Shaping a minibinder for a Microlunatus acetyltransferase

The starting design was an 83-residue minibinder that laid its β-strands and loops against a GNAT superfamily N-acetyltransferase from Microlunatus. All structures and binding effects described here were computed, and none was measured.

Target sequence: MIEIRPAAAGETAALVDCHLACWREAYREYASEAYLANVSGGRSARISYWTTKIDNGRAPWLALDDGEVIGLADAGPTEDDDLRPGLELFMIYVRAAHWGAGVGHRLLEAAIGDQPASLWVLDGNDRAVGFYRRHGFRPDGARKLHPGFRRPIIRMIRGRS

Starting design: MYDLEKLLKEIIKEALEILKKKGYKGPVDIFITEEGNLVIQPSPDVFVLVNIWLDDDDKLWYQFIRFTPSGKEIHYPPVIFKN

This is the structural model for those sequences.
């Protein structure tokens, strides 16, 4: 049974391990193995960072399958100058074994509901782009180059609900 | 063989410039995590993490990741270090 809820204190190690596993699963065909291994490093720094956020009431949302963390989502104020103030979906990840089971939809609903929001996604990641399009996001024309992916990342925006 | 002192000086200087440009002008804590990552931290909810690695051609790379108060990771382009 899949549960969606905010991360609790004491779950930061499981949260970070899930995040790093999802990152590697989602991007392994888009970037070099050396880059992926390195970007997914820094486990203890990430644990400390998320611990601070949870202690400050800024917990990310988790998806749990019988108590095992299998997905996460987090949203907050955008850092993009041309969209401030605004909501940004910073990340949404589901372990590959659970793709196609509606977990991503439930995480998105928990993290941002039907609010206007922006996000960045790898251009050419058709599964992710398709998912965001089904939830009302459209490319807005903004893009930047990500050296590790050898592809642009593009911004997608959803307007008022 | 790579010059470690030069590498660390270059990394710390550039991390401090990143933080200065984002308005963090006070003192910083500098430390190494148990995994060997360098961290430059001006406050509890903001820091720059430095990843350092060798590629298949034995070129040395480093990359900054800035962690923000809002909760976003800002990834900077990787840089090849030259002695």
């Amino acid at each position: 049974m899949i549960e969606i809820r905010p991360a609790a204190a004491g779950e930061t190690a499981a949260l970070v391990d899930c995040h790093l596993a999802c990152w590697r699963e989602a991007y392994r065909e888009y970037a070099s193995e050396a880059y992926l291994a390195n970007v997914s490093g820094g486990r203890s720094a990430r644990i400390s960072y998320w611990t601070t956020k949870i202690d400050n009431g800024r917990a990310p949302w988790l998806a749990l399958d019988d108590g095992e963390v299998i997905g996460l989502a987090d949203a907050g104020p955008t850092e993009d100058d041309d969209l401030r103030p605004g909501l940004e979906l910073f990340m949404i990840y589901v372990r590959a074994a659970h793709w196609g089971a509606g977990v991503g939809h439930r995480l998105l609903e928990a993290a941002i509901g039907d609010q206007p929001a922006s996000l960045w996604v790898l251009d050419g990641n058709d599964r992710a782009v398709g998912f965001y399009r089904r939830h009302g996001f459209r490319p807005d024309g903004a893009r930047k180059l990500h050296p590790g992916f050898r592809r642009p990342i593009i911004r997608m925006i959803r307007g008022r609900s | 063989m790579y010059d470690l002192e030069k590498l660390l000086k270059e990394i710390i200087k550039e991390a401090l410039e990143i933080l200065k440009k984002k308005g963090y002008k006070g003192p910083v804590d500098i430390f190494i995590t148990e995994e060997g990552n360098l961290v430059i931290q001006p406050s509890p909810d903001v820091f720059v993490l430095v990843n350092i690695w060798l590629d298949d051609d034995d070129k040395l790379w480093y990359q900054f990741i800035r962690f923000t108060p809002s909760g976003k990771e800002i990834h900077y382009p990787p840089v090849i270090f030259k002695n």

At the centre, binder F47 and F67 lay against the target helix carrying A45, R46 and Y49, while the backbones of binder T68 and G71 hydrogen-bonded to target Y49. Binder K72 and E73 formed salt bridges with target E88 and R46, respectively. Further out, binder E35 hydrogen-bonded to target S44, binder N51 and W53 met target N38, and binder H75 rested on target W23.

Each step mutated the incumbent, the best design up to that point. Below, target residues are always identified as such; all others belong to the binder.

1. N51Q+H75M outperformed the starting design in silico. On strand 3, the longer Q51 packed against target V39 instead of N38. On strand 5, M75 kept the contact with target W23, an aromatic surface that plausibly suits a flexible, nonpolar side chain. Neither mutation could be credited alone, and both were carried forward in the new incumbent.

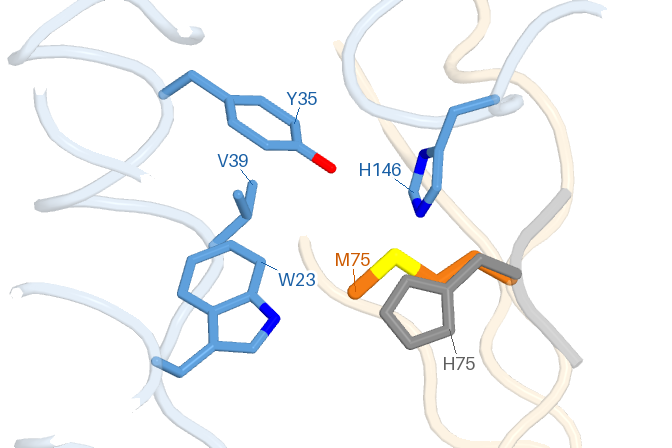
H75M is shown near target W23, Y35, V39 and H146, with the old side chain in gray, the new one in orange and target residues in blue. Throughout, dashed lines are the polar contacts of just the one model drawn; the text goes by what most predictions agree on, which may be fewer bonds.

2. With Q51F+K72I, predicted affinity fell sharply. The binder shifted, placing F51 against target N38, G41 and G42. On strand 5, K72 had reached target E79, E88 and F90, whereas the uncharged I72 met only target Y49. Both the K72 and E73 salt bridges disappeared, which may explain much of the loss.

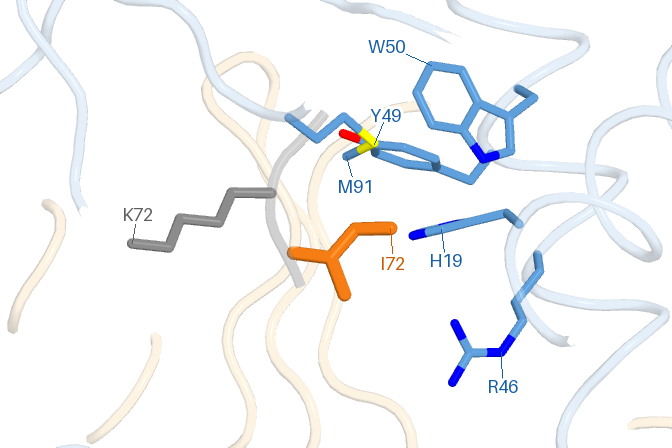
K72I is shown near target H19, R46, Y49 and W50, with the old binder laid onto the new pose.

3. F67Y+I74T was predicted to be strongly deleterious. The model could not place this binder reliably, so there were no new contacts to interpret. Before mutation, F67 on strand 4 had covered target R46 and Y49, while I74 on strand 5 had no consistent partner on the target.

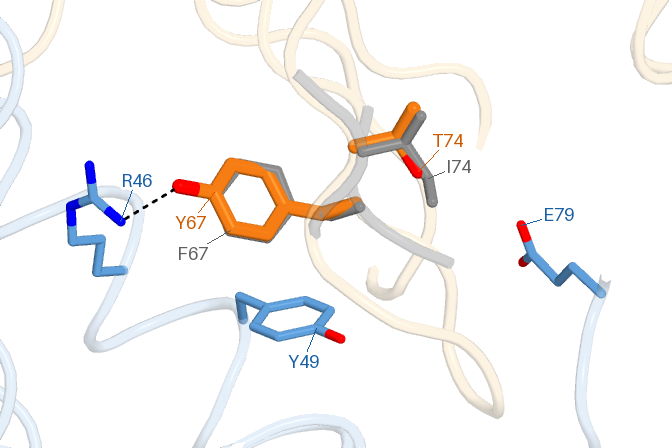
F67Y+I74T is shown with target R46, Y49 and E79.

4. E35A+M75F made the design much less likely to bind, by the model. Alanine has no polar side chain, and loop position 35 lost its hydrogen bonds to target S44. The rigid ring of F75 lay against target V39 instead of W23. Q51 gained hydrogen bonds to target N38, but these apparently did not compensate.

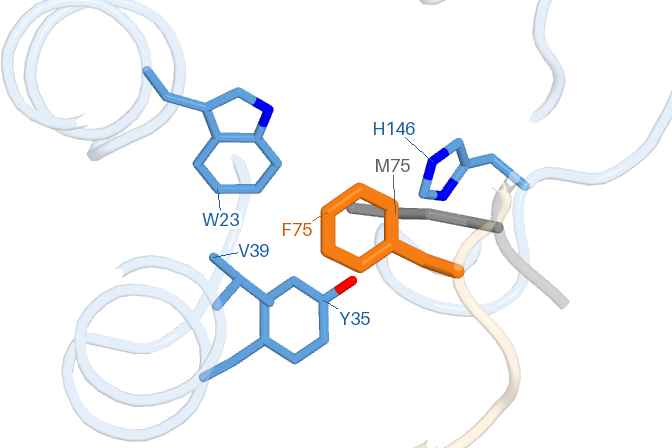
M75F is shown among target W23, Y35, V39 and H146.

5. Predicted binding was far weaker with P69L+Y76P. In its loop, L69 traded a backbone hydrogen bond to target R58 for packing against target Y49, T52 and K53. Nearby, K72 stopped packing against target E79 and E88, so the bulkier residue may have displaced the turn. Position 76 only grazed target P147 in either form, although proline could have distorted strand 5.

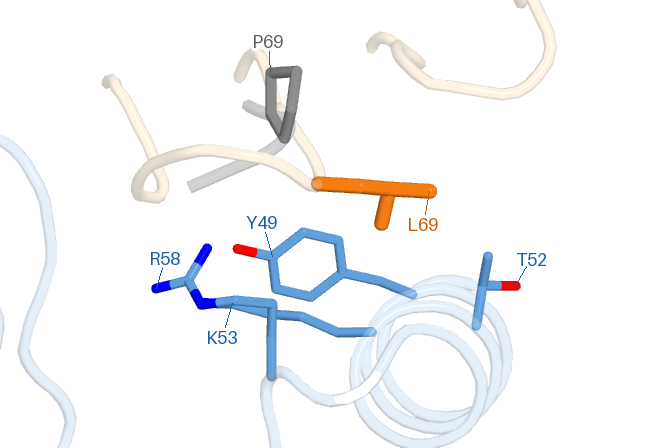
P69L is shown beside target Y49, T52, K53 and R58.

6. F67Y+T68D underperformed the incumbent by a wide margin in silico. Y67 retained the contact with target Y49 but lost target R46. Next along strand 4, D68 gave up the backbone hydrogen bond to target Y49 and brought a negative charge close to target E79. Repulsion probably contributed, though F67Y had also been part of the loss in step 3.

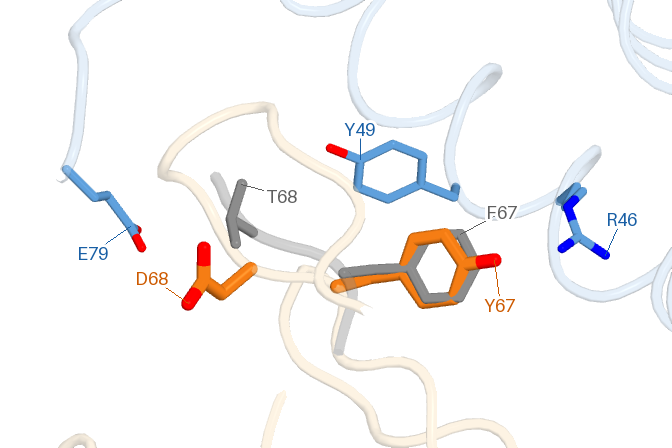
F67Y+T68D is shown with target R46, Y49 and E79.

7. F67M+P77S lowered predicted affinity. M67 reached target Y49 but not R46, suggesting that a hydrophobic chain could not replace the flat phenyl ring. In the loop after strand 5, serine kept little of the packing that P77 had made against target P147.

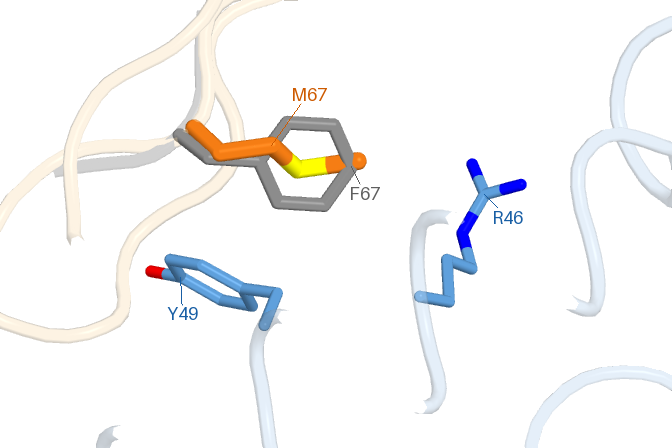
F67M is shown next to target R46 and Y49.

8. For E35Q+F47L, the model made binding much less likely. The binder adopted a different pose, with Q35 hydrogen-bonded to the backbone of target F90 instead of to S44. On strand 3, F47 had spanned target A45 and Y49, but L47 met only the latter. Either the lost charge or the lost ring might have loosened the original arrangement.

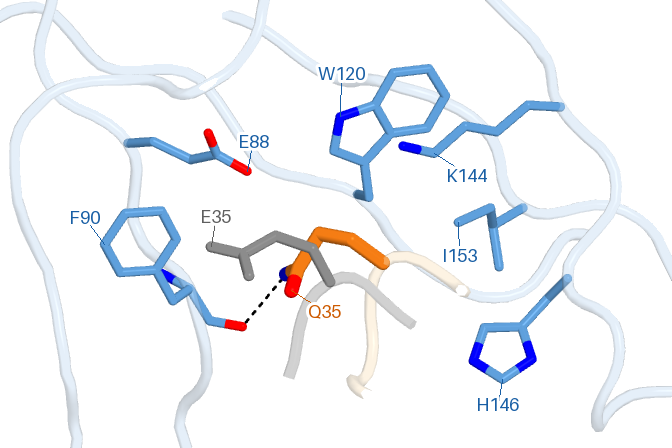
E35Q is shown near target E88, F90, W120 and H146, with the old binder laid onto the new pose.

9. F67L+E73Y was predicted to be deleterious. Y73 packed against target H19 and Y49 and hydrogen-bonded to target W50, but gave up the salt bridge with target R46. L67 also lost touch with that arginine. The new aromatic contacts seemed a poor exchange for holding it from two positions.

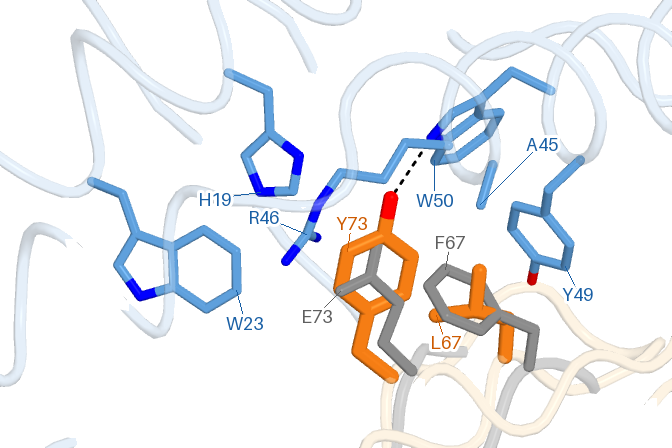
F67L+E73Y is shown with target H19, R46, Y49 and W50.

10. E35D+L49K caused a steep fall in predicted affinity. No dependable pose emerged, leaving the cause uncertain. D35 kept the charge of the glutamate that had bonded to target S44. L49, on strand 3, had only brushed target G42 and A45, and a lysine there might be unwelcome near the positive target R43 and R46.

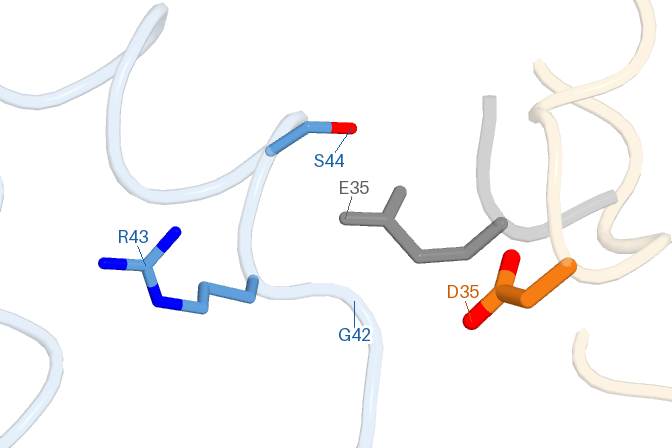
E35D is shown near target G42, R43 and S44, with the variant laid onto the earlier design's pose.

11. F67L+G71L left predicted binding much weaker. L67 again missed target R46. At the start of strand 5, L71 preserved the backbone hydrogen bond to target Y49, but S70 lost its packing against target F90, and K72 against target E79. Glycine may allow a turn geometry that leucine strains.

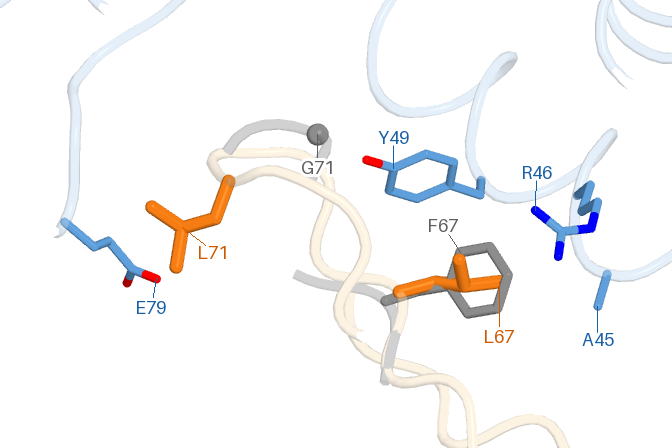
F67L+G71L is shown with target A45, R46, Y49 and E79, with the old binder laid onto the new pose.

12. With E35D+P69A, predicted affinity rose. The shorter D35 kept the hydrogen bonds to target S44 and added one to the backbone of target R43, consistent with a carboxylate capping the start of a helix. A69 lost the bond to target R58 and made little contact. Elsewhere, T33 settled against target S44, and Q51 bonded to the backbone of target N38. Both mutations entered the new incumbent, their separate effects unresolved. The result also cast suspicion on L49K in step 10.

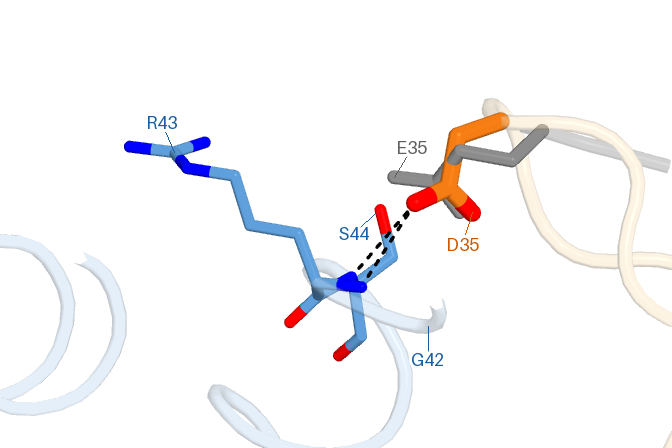
E35D is shown beside target G42, R43 and S44.

13. W53Y+T68L underperformed the new incumbent in silico. On strand 3, W53 had covered target Y35 and N38, while the smaller Y53 reached only the asparagine. L68 kept its backbone bond to target Y49 and still packed against target E79, but lacked the hydroxyl to hydrogen-bond to that acid. Either loss could have mattered.

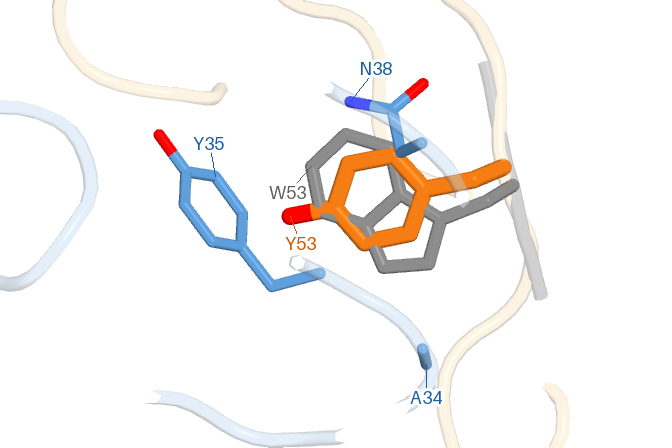
W53Y is shown against target A34, Y35 and N38.

14. The design carrying T68G+M75H was less likely to bind, by the model. G68 kept only the backbone bond to target Y49, losing all contact with target E79. H75 left target W23 and merely skimmed target Y35, H146 and P147. A new salt bridge between R66 and target E79 apparently could not make up the difference.

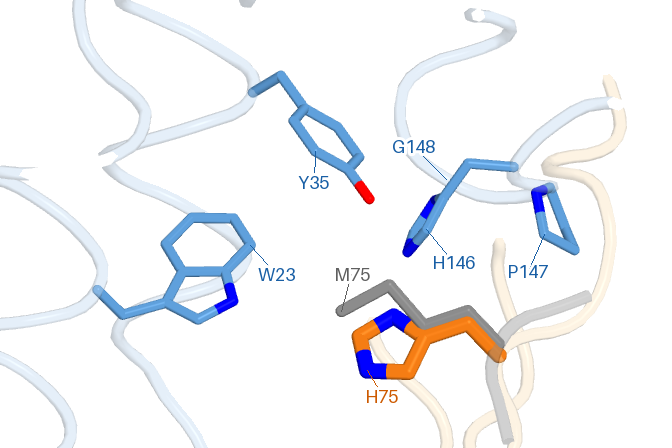
M75H is shown among target W23, Y35, H146 and P147.

15. N37Q+K72R was predicted to be highly deleterious. On strand 2, Q37 packed against target G42, which asparagine had hardly reached. R72 kept the salt bridge with target E88 and the packing against target F90, but lost target E79, and T33 left target S44. These modest changes did not readily explain so large a drop.

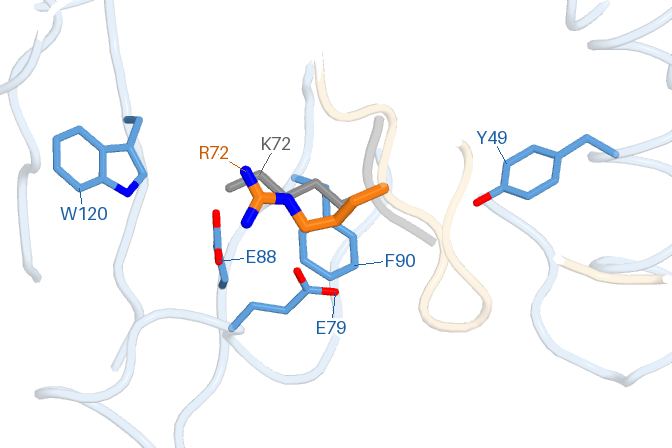
K72R is shown with target Y49, E79, E88, F90 and W120.

The best design overall came from step 12 and carried E35D+N51Q+P69A+H75M. Its predicted binding was far stronger than that of the starting design, and its interface was modelled with confidence.

Final design: MYDLEKLLKEIIKEALEILKKKGYKGPVDIFITEDGNLVIQPSPDVFVLVQIWLDDDDKLWYQFIRFTASGKEIMYPPVIFKN

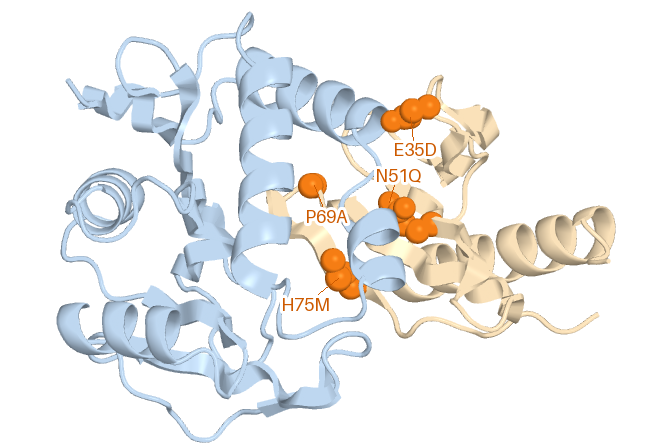
The final complex is shown with the target in pale blue, the binder in pale orange and the side chains that differ from the start as orange spheres.

Because mutations came in pairs, the preferences at single positions remained inferences. At the centre, the predictions favored phenylalanines at binder positions 47 and 67, covering target A45, R46 and Y49, with E73 pairing with that arginine. Around target E79, E88 and F90, they favored the hydroxyl of T68 and lysine at 72, joined by a compact turn containing A69 and G71.

At the edges, the predictions favored a short acid at 35 for target R43 and S44, glutamine at 51 and tryptophan at 53 along target Y35, N38 and V39, methionine at 75 on target W23, and proline at 77 on target P147. They argued against replacing F67, removing the charges at 35, 72 or 73, putting bulk at 69 or 71, and placing an acid at 68 or a lysine at 49.